The target is a CDGSH-type iron-binding zinc finger from Bacteroidota.

Target sequence: MSTTKLTINNNGSVKIEGDFEIVDKNGNAYGLQGRDVLTICRCGLSQNKPFCDGAHKGHFEHEAIAFDLPPKKVL

Starting nanobody, numbered sequentially along the chain: QVQLVESGGGLVQAGGSLRLSCAASGSLSDSDEVGWYRQAPGKQRELVAAIGGAGFTNYADSVKGRFTLSRDNAKNTVYLQMNSLKPEDTAVYYCNVEDGGDYWGQGTQVTVSS

A model of the two together, with the target as the first chain:
């Protein structure tokens, strides 16, 4: 069993590390070229979406502090 | 804590070249998001160049074709090669690393004379 960790960076990207696959809407995988760690854009400004190219720097402000999601609905 | 120390700034004539270095006290990873900013007197700090965590680069329009950002993770060092310098490039240049935290160097002065 493998684990994958996602870290939400302040003012920036999501870092993904571990055993993972990234696919488009049709299920086709992006070529990761052997990477087991990389970052994903949160700012919407990257010219290489979905991957971070640093475009968030100076243009995206967020302090990422973890919190609980609302409880799941119980039926 | 990561410490960043910039070097390589100085006085240069217009049309000249400089290479800035940014040495990190800790290990740099390909997933670390690194960049160079600059701040001219009386102006806000602006992004000059960046490398994202998947290896893509981003440059300000004002420096495209003249500046090249690179890194050497084995040496924990980030570089900015600045060619065809103009007086408008005069500023304090800052190295920045984002790895979950946000780290800045002290800055290095670049002065381009006409």
């Amino acid at each position: 069993m493998s684990t994958t960790k996602l870290t939400i960076n302040n003012n920036g990207s999501v870092k993904i590390e571990g055993d993972f696959e990234i696919v488009d809407k049709n299920g086709n995988a992006y070529g990761l070229q052997g990477r087991d760690v990389l970052t994903i854009c949160r700012c919407g400004l990257s010219q290489n979406k979905p991957f971070c190219d640093g475009a968030h720097k100076g243009h995206f402000e967020h302090e990422a502090i973890a919190f609980d999601l609302p409880p799941k609905k119980v039926l | 804590q990561v410490q960043l120390v910039e070097s390589g700034g100085g006085l240069v004539q217009a049309g000249g070249s400089l290479r800035l270095s940014c040495a990190a006290s800790g290990s740099l990873s390909d997933s670390d998001e690194v960049g160079w900013y600059r701040q001219a007197p009386g102006k806000q700090r602006e992004l000059v160049a960046a490398i994202g965590g998947a290896g893509f680069t981003n440059y300000a329009d004002s420096v495209k074709g003249r500046f090249t950002l690179s890194r050497d993770n084995a040496k924990n060092t980030v570089y900015l090669q600045m060619n065809s310098l103009k007086p408008e490039d005069t500023a304090v240049y800052y190295c920045n690393v984002e790895d979950g935290g946000d780290y800045w160097g002290q800055g290095t002065q670049v002065t381009v004379s006409s």

All structures and binding outcomes here come from computation rather than measurement.

## Variant 1: CDR1 and CDR3

S31→G/G101→N scores about level with the starting nanobody, which remains the parent. The mutations remove a hydroxyl side chain from CDR1 and add an amide to CDR3. Neither design docks reliably, so there are no contacts to interpret.

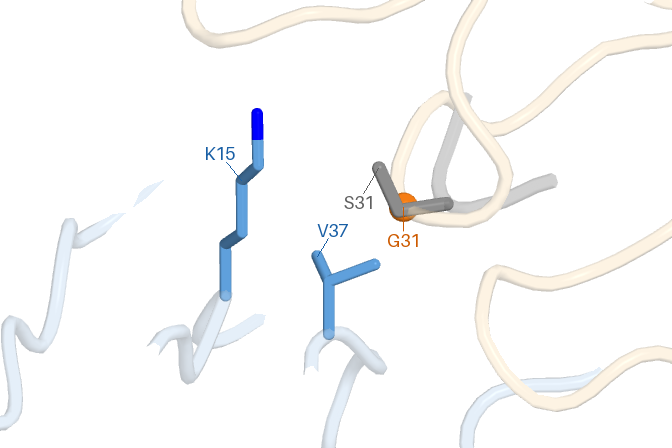
S31→G near target K15 and V37, with the old side chain gray, the new one orange and target residues blue. Here and below, any dashes link polar atoms that lie close in one sampled model; the discussion ignores those that don't recur across predictions.

## Variant 2: CDR1 and CDR2

S31→I/A50→S/G52→N underperforms the parent in silico. CDR1 gains a branched hydrophobic group and CDR2 two polar ones, but with both binding modes uncertain, the structures cannot explain the drop.

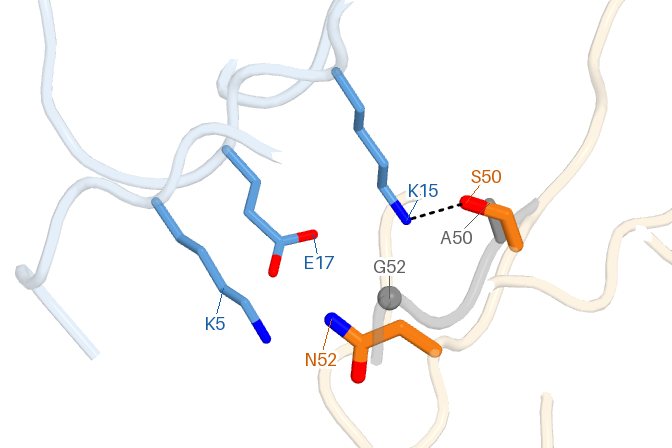
G52→N/A50→S near target K5, K15 and E17, with the old binder overlaid on the new pose.

## Variant 3: Alanine and arginine

With V34→A/G100→R, the prediction is essentially unchanged, and the parent stays. A34 in CDR1 makes no consistent contact. R100 in CDR3 forms a salt bridge with target E17 but also sits near the positive target K5, so attraction and repulsion may cancel.

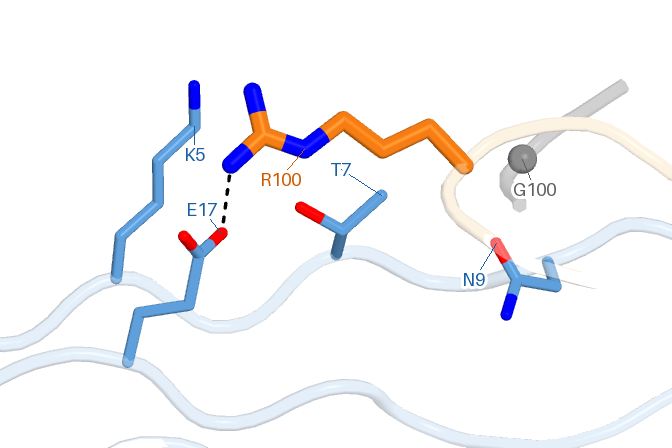
G100→R with target K5, T7, N9 and E17.

## Variant 4: A more polar CDR2

A50→S/G53→E/F56→H scores below the parent. It adds a hydroxyl and a negative charge to CDR2 and replaces a phenyl ring with imidazole. Neither model is certain enough to show which change matters.

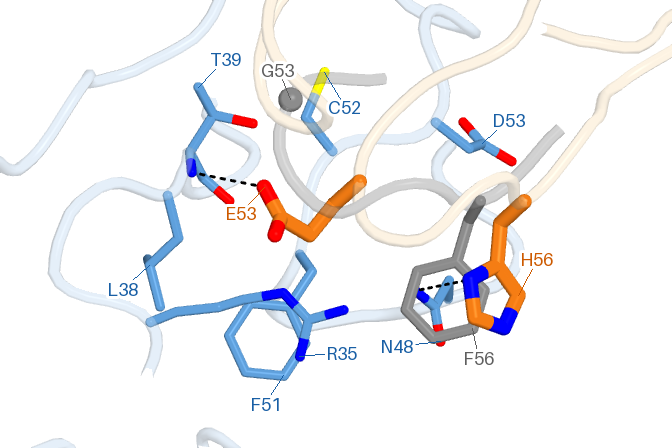
G53→E/F56→H with target R35, L38, T39, N48, F51, C52 and D53.

## Variant 5: A shorter acid at 33

E33→D/V34→A/G100→R outperforms the parent in silico by a wide margin and becomes the new parent.

The nanobody now has a defined binding mode. D33 in CDR1 hydrogen-bonds to target S13 and T39 and rests against T39, C52 and H56, while its neighbor A34 only grazes target K57. Binder R100 lies against target T7 and makes backbone-mediated hydrogen bonds with N9 and N10.

Variant 3 differs only in having glutamate at 33, so E33→D makes the difference in this background, though it may need the other two mutations. Aspartate is one methylene shorter and may hold its carboxylate more steadily at the two target hydroxyls.

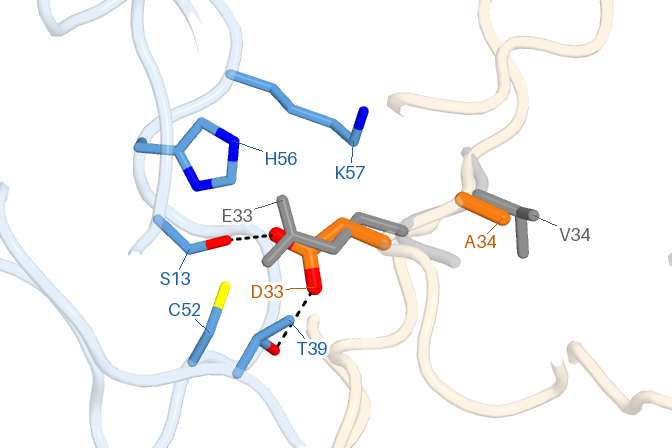
E33→D/V34→A with target S13, T39, C52, H56 and K57.

## Variant 6: Two hydroxyls

G35→S/F56→Y is predicted to bind far more weakly than the parent, and its placement becomes uncertain. In the parent, G35 of CDR1 skims target K57, and F56 of CDR2 nestles against target N48, F51 and D53. Serine could crowd the first site, or the tyrosine hydroxyl could fit poorly at the second.

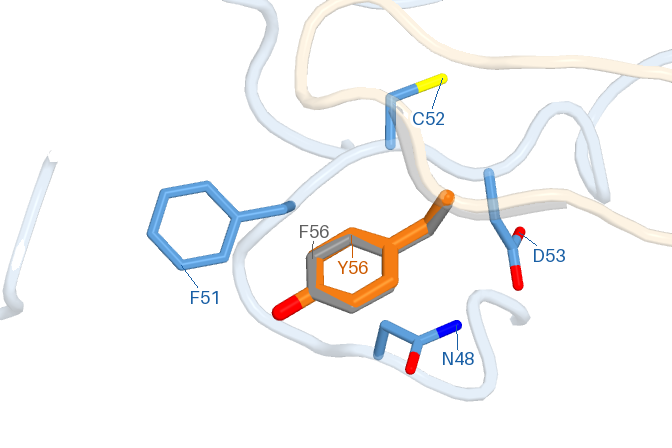
F56→Y with target N48, F51, C52 and D53.

## Variant 7: Two CDR3 positions

N96→Y/G101→N scores above the parent, and both mutations carry forward.

Binder N96 hydrogen-bonds to target K57, whereas Y96 lies against it. Binder D102 also gains a salt bridge to that lysine and W104 comes into contact with it, although binder A50 loses touch with it, as does D33 with target H56. Lysine has a long hydrocarbon stem and a charged tip, so aromatic rings plus an acid plausibly suit it. Position 101 only brushes target N10 in either design, making Y96 the likelier contributor, but its effect is not isolated.

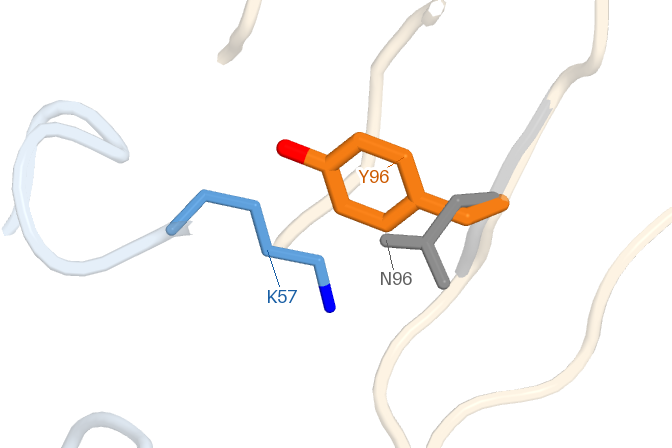
N96→Y beside target K57.

## Variant 8: Positions 33 and 53

D33→S/G53→Q scores far below the parent and has no dependable binding mode. Both original residues hydrogen-bond to target T39, G53 through a backbone interaction, and D33 also reaches target S13. Serine lacks the charge and reach of aspartate, and glutamine may not fit where glycine approaches the target strand.

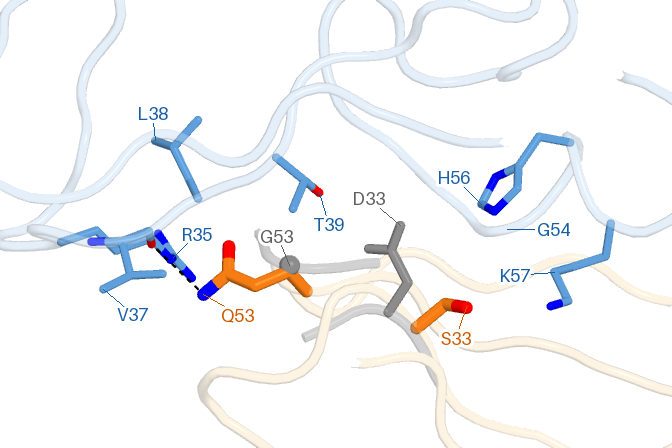
D33→S/G53→Q with target R35, V37, L38, T39, G54, H56 and K57.

## Variant 9: One mutation per CDR

S31→A/A54→S/R100→G underperforms heavily in silico, with no clear docking. Alanine removes the hydroxyl that lets binder S31 bond to the backbone of target V37. Serine adds polarity where binder A54 meets target F51, and glycine deletes the arginine side chain next to target T7. Any of these could contribute.

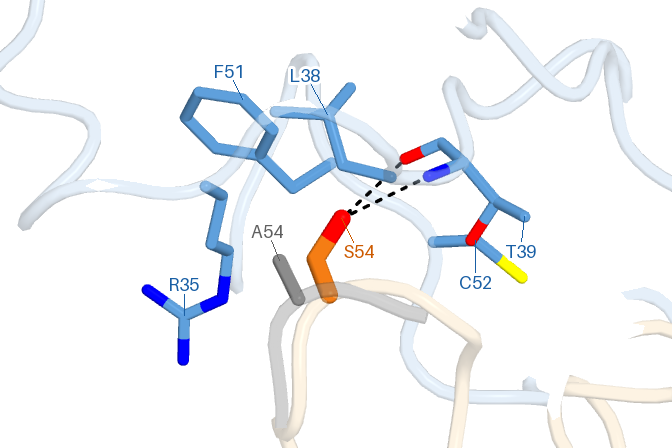
A54→S with target R35, L38, T39, F51 and C52.

## Variant 10: Glutamate and leucine

Predicted binding is much weaker for D33→E/F56→L, and the complex is no longer well defined. Glutamate lengthens the acid at target S13 and T39, reversing part of variant 5. Leucine stays hydrophobic but lacks the flat ring that meets target F51, so even these conservative swaps may disturb the fit.

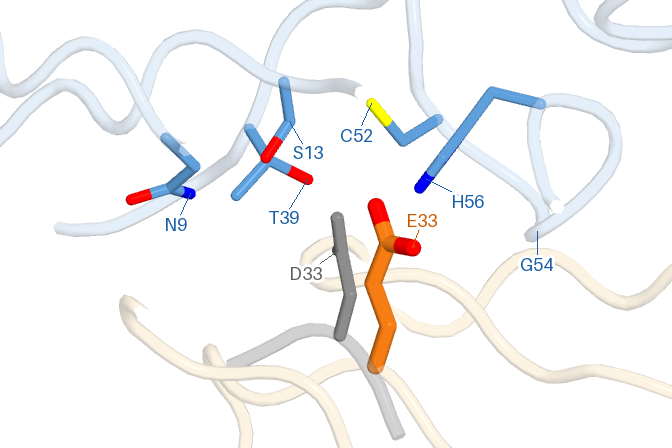
D33→E with target N9, S13, T39, C52, G54 and H56.

## Variant 11: Positions 52, 56 and 100

G52→R/F56→M/R100→Y scores far below the parent and cannot be placed with confidence. Binder G52 lightly touches target T39, C52 and D53, where arginine may lack room. The variant also gives up the ring beside target F51 and the arginine beside target T7, so no single cause stands out.

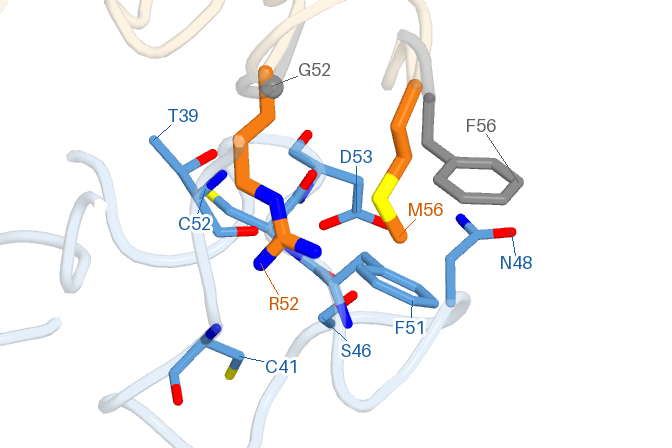
G52→R/F56→M overlaid on the parent's pose, with target T39, C41, S46, N48, F51, C52 and D53.

## Variant 12: Leucine and histidine in CDR2

G52→L/F56→H is predicted to bind much more weakly, and its orientation is unresolved. Leucine adds bulk near target C52, while histidine offers target F51 a smaller, more polar ring. Crowding at 52 or loss of phenylalanine would each fit both this variant and variant 11.

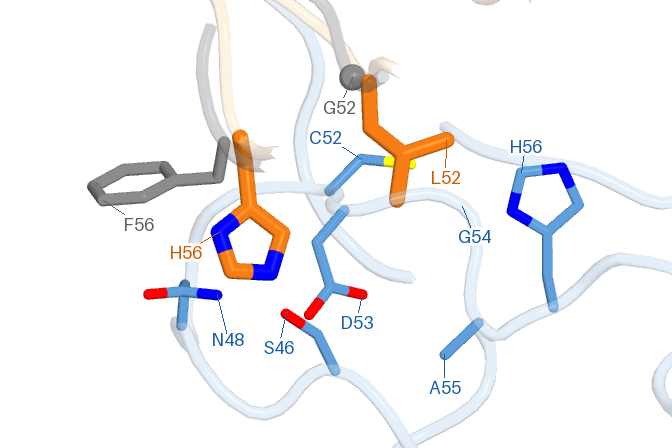
G52→L/F56→H overlaid on the parent's pose, with target S46, N48 and C52 through H56.

## Variant 13: Valine and tyrosine

S31→V/A50→Y underperforms the parent in silico by a large margin, although it still docks. V31 stays against target V37 but loses the hydrogen bond to its backbone. Y50 in CDR2 covers target D53 as well as G54, and binder N58 and E98 gain hydrogen bonds.

Meanwhile, binder D33 loses its bond to target S13 and its packing against T39 and C52. The new contacts apparently do not compensate for that disturbance.

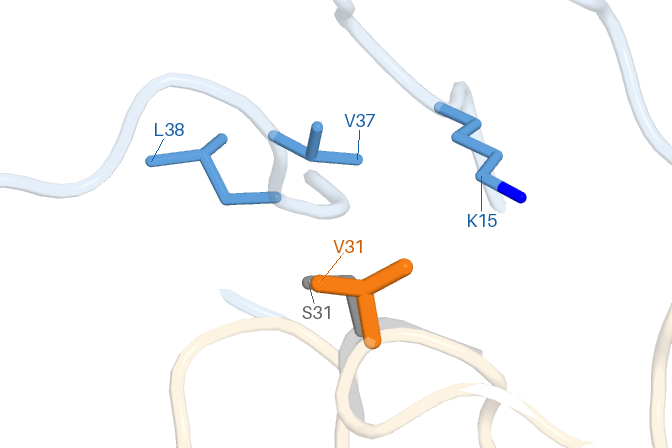
S31→V with target K15, V37 and L38.

## Variant 14: Positions 53, 96 and 100

G53→V/Y96→F/R100→H scores far below the parent, without a trustworthy model of the complex. Branched valine may obstruct the backbone hydrogen bond to target T39. However, the binder also loses a hydroxyl near target K57 and the arginine at target T7, and these effects cannot be separated.

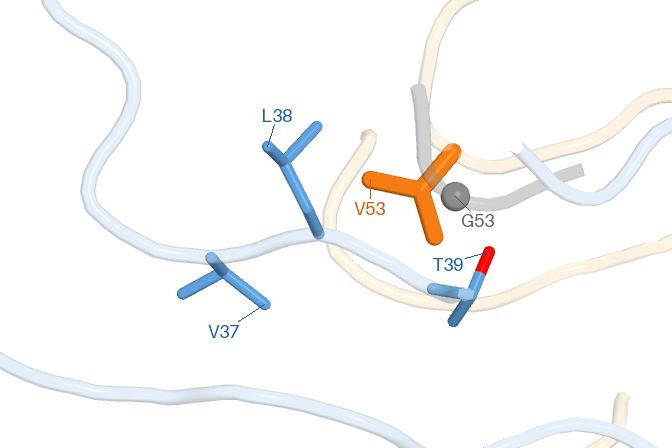
G53→V with target V37, L38 and T39.

## Variant 15: Glycine and isoleucine

S31→G/N58→I is predicted to bind more tightly and takes over as parent.

In CDR2, N58 contacts only target D53, while I58 spreads across D53, G54 and A55. The small glycine and alanine plausibly leave a surface that suits a nonpolar side chain. G31 gives up the hydrogen bond to target V37 and keeps only glancing contacts, but binder D99 gains a salt bridge to target K15. Either mutation, or both, could supply the gain.

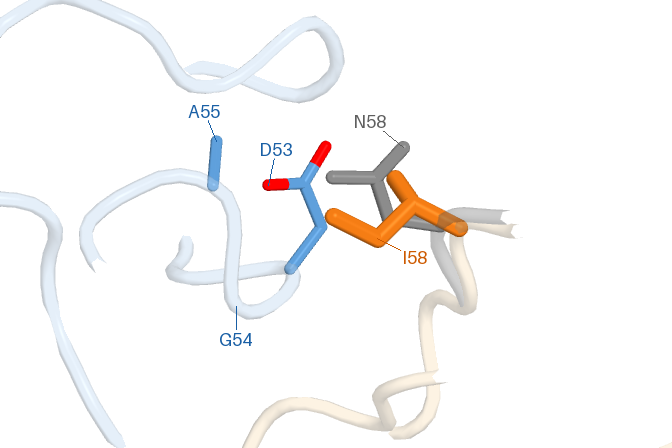
N58→I with target D53, G54 and A55.

## Variant 16: Positions 53 and 102

G53→L/D102→S underperforms sharply in silico and finds no reliable placement. Leucine adds bulk at the backbone bond to target T39, and serine cannot form the salt bridge to target K57. Every replacement of binder G53 so far accompanies a drop, though always alongside other mutations.

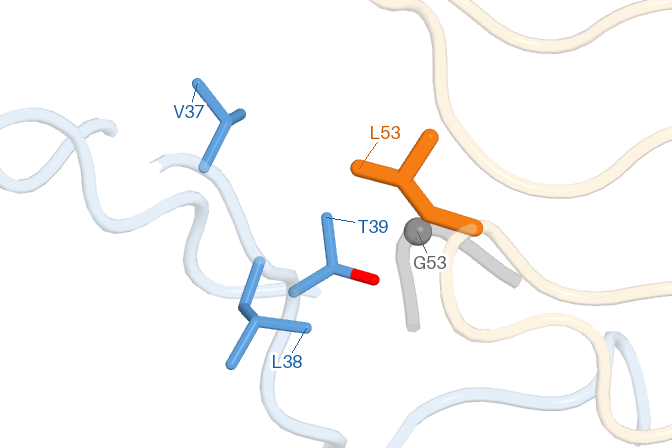
G53→L with target V37, L38 and T39.

## Variant 17: Three reversions

D33→E/I58→N/Y96→N scores far below the parent. N58 retreats to target D53 alone, N96 trades packing for a hydrogen bond at target K57, and binder D102 loses its salt bridge.

E33 keeps the same contacts as D33. Glutamate can therefore reach this site, and contacts alone do not explain aspartate's earlier advantage.

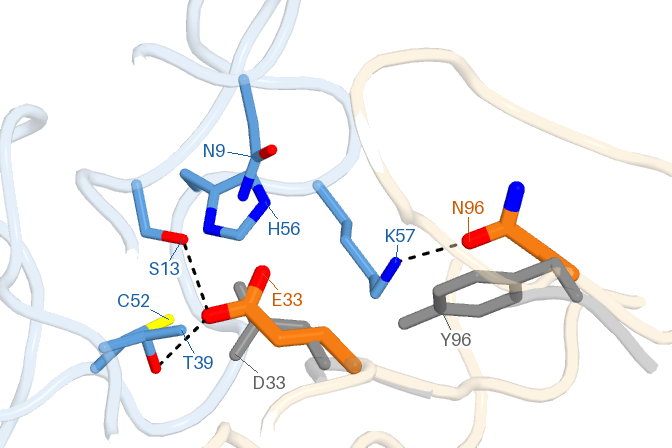
D33→E/Y96→N with target N9, S13, T39, C52, H56 and K57.

## Variant 18: Neutral residues in CDR1

D32→I/D33→N is predicted to bind far more weakly. I32 loses the salt bridge to target K15 and finds no lasting partner. N33 still hydrogen-bonds to target S13 and T39 but no longer sits snugly against T39 and C52. New hydrogen bonds from binder Y37 and N101 do not make up the difference, suggesting that charge, close fit or both matter in CDR1.

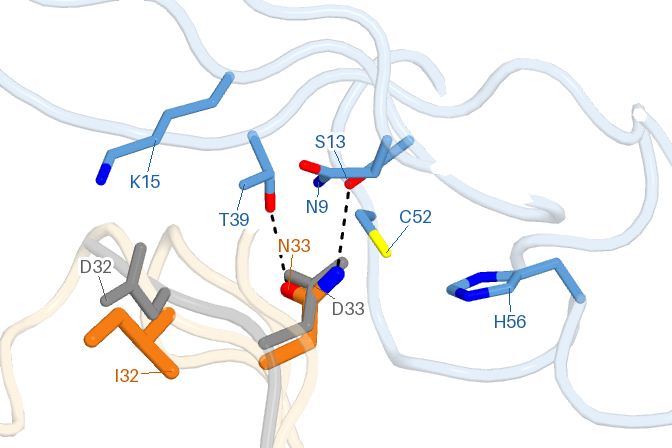
D32→I/D33→N with target N9, S13, K15, T39, C52 and H56.

## The final design and what the target wants

Variant 15 is the best overall, carrying S31→G/E33→D/V34→A/N58→I/N96→Y/G100→R/G101→N. It scores far above the starting nanobody, with moderate confidence in its modelled interface.

Final sequence: QVQLVESGGGLVQAGGSLRLSCAASGSLSDGDDAGWYRQAPGKQRELVAAIGGAGFTIYADSVKGRFTLSRDNAKNTVYLQMNSLKPEDTAVYYCYVEDRNDYWGQGTQVTVSS

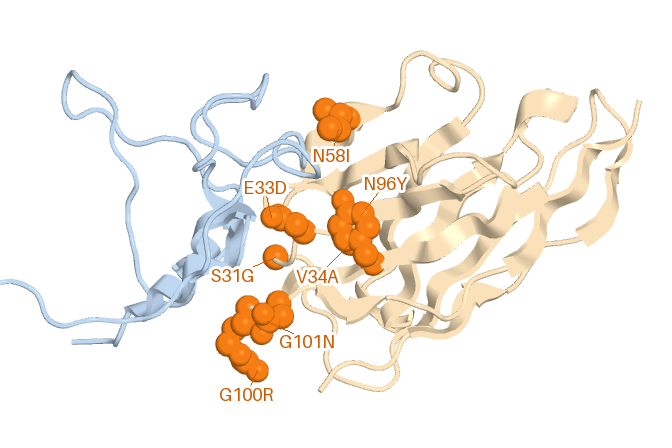
The final complex, with the target pale blue, the binder pale orange and side chains that differ from the start as orange spheres.

The predictions favor a short acid at binder position 33, facing target S13 and T39. This is the best-isolated preference, and the rest are inferred from combined mutations and contacts. Acids also pair with the target's lysines: binder D32 and D99 with K15, and E98 and D102 with K57. Binder Y96 and framework Y37 and L47 add packing around target K57.

In CDR2, the models favor phenylalanine at 56 beside target F51, isoleucine at 58 over target D53 to A55, glycines at 52 and 53, and alanines at 50 and 54. In CDR3, they favor keeping R100 along target T7, N9 and N10. They argue against adding bulk at 50, 52 or 53, replacing F56, or neutralizing the interface acids, even when new contacts appear elsewhere.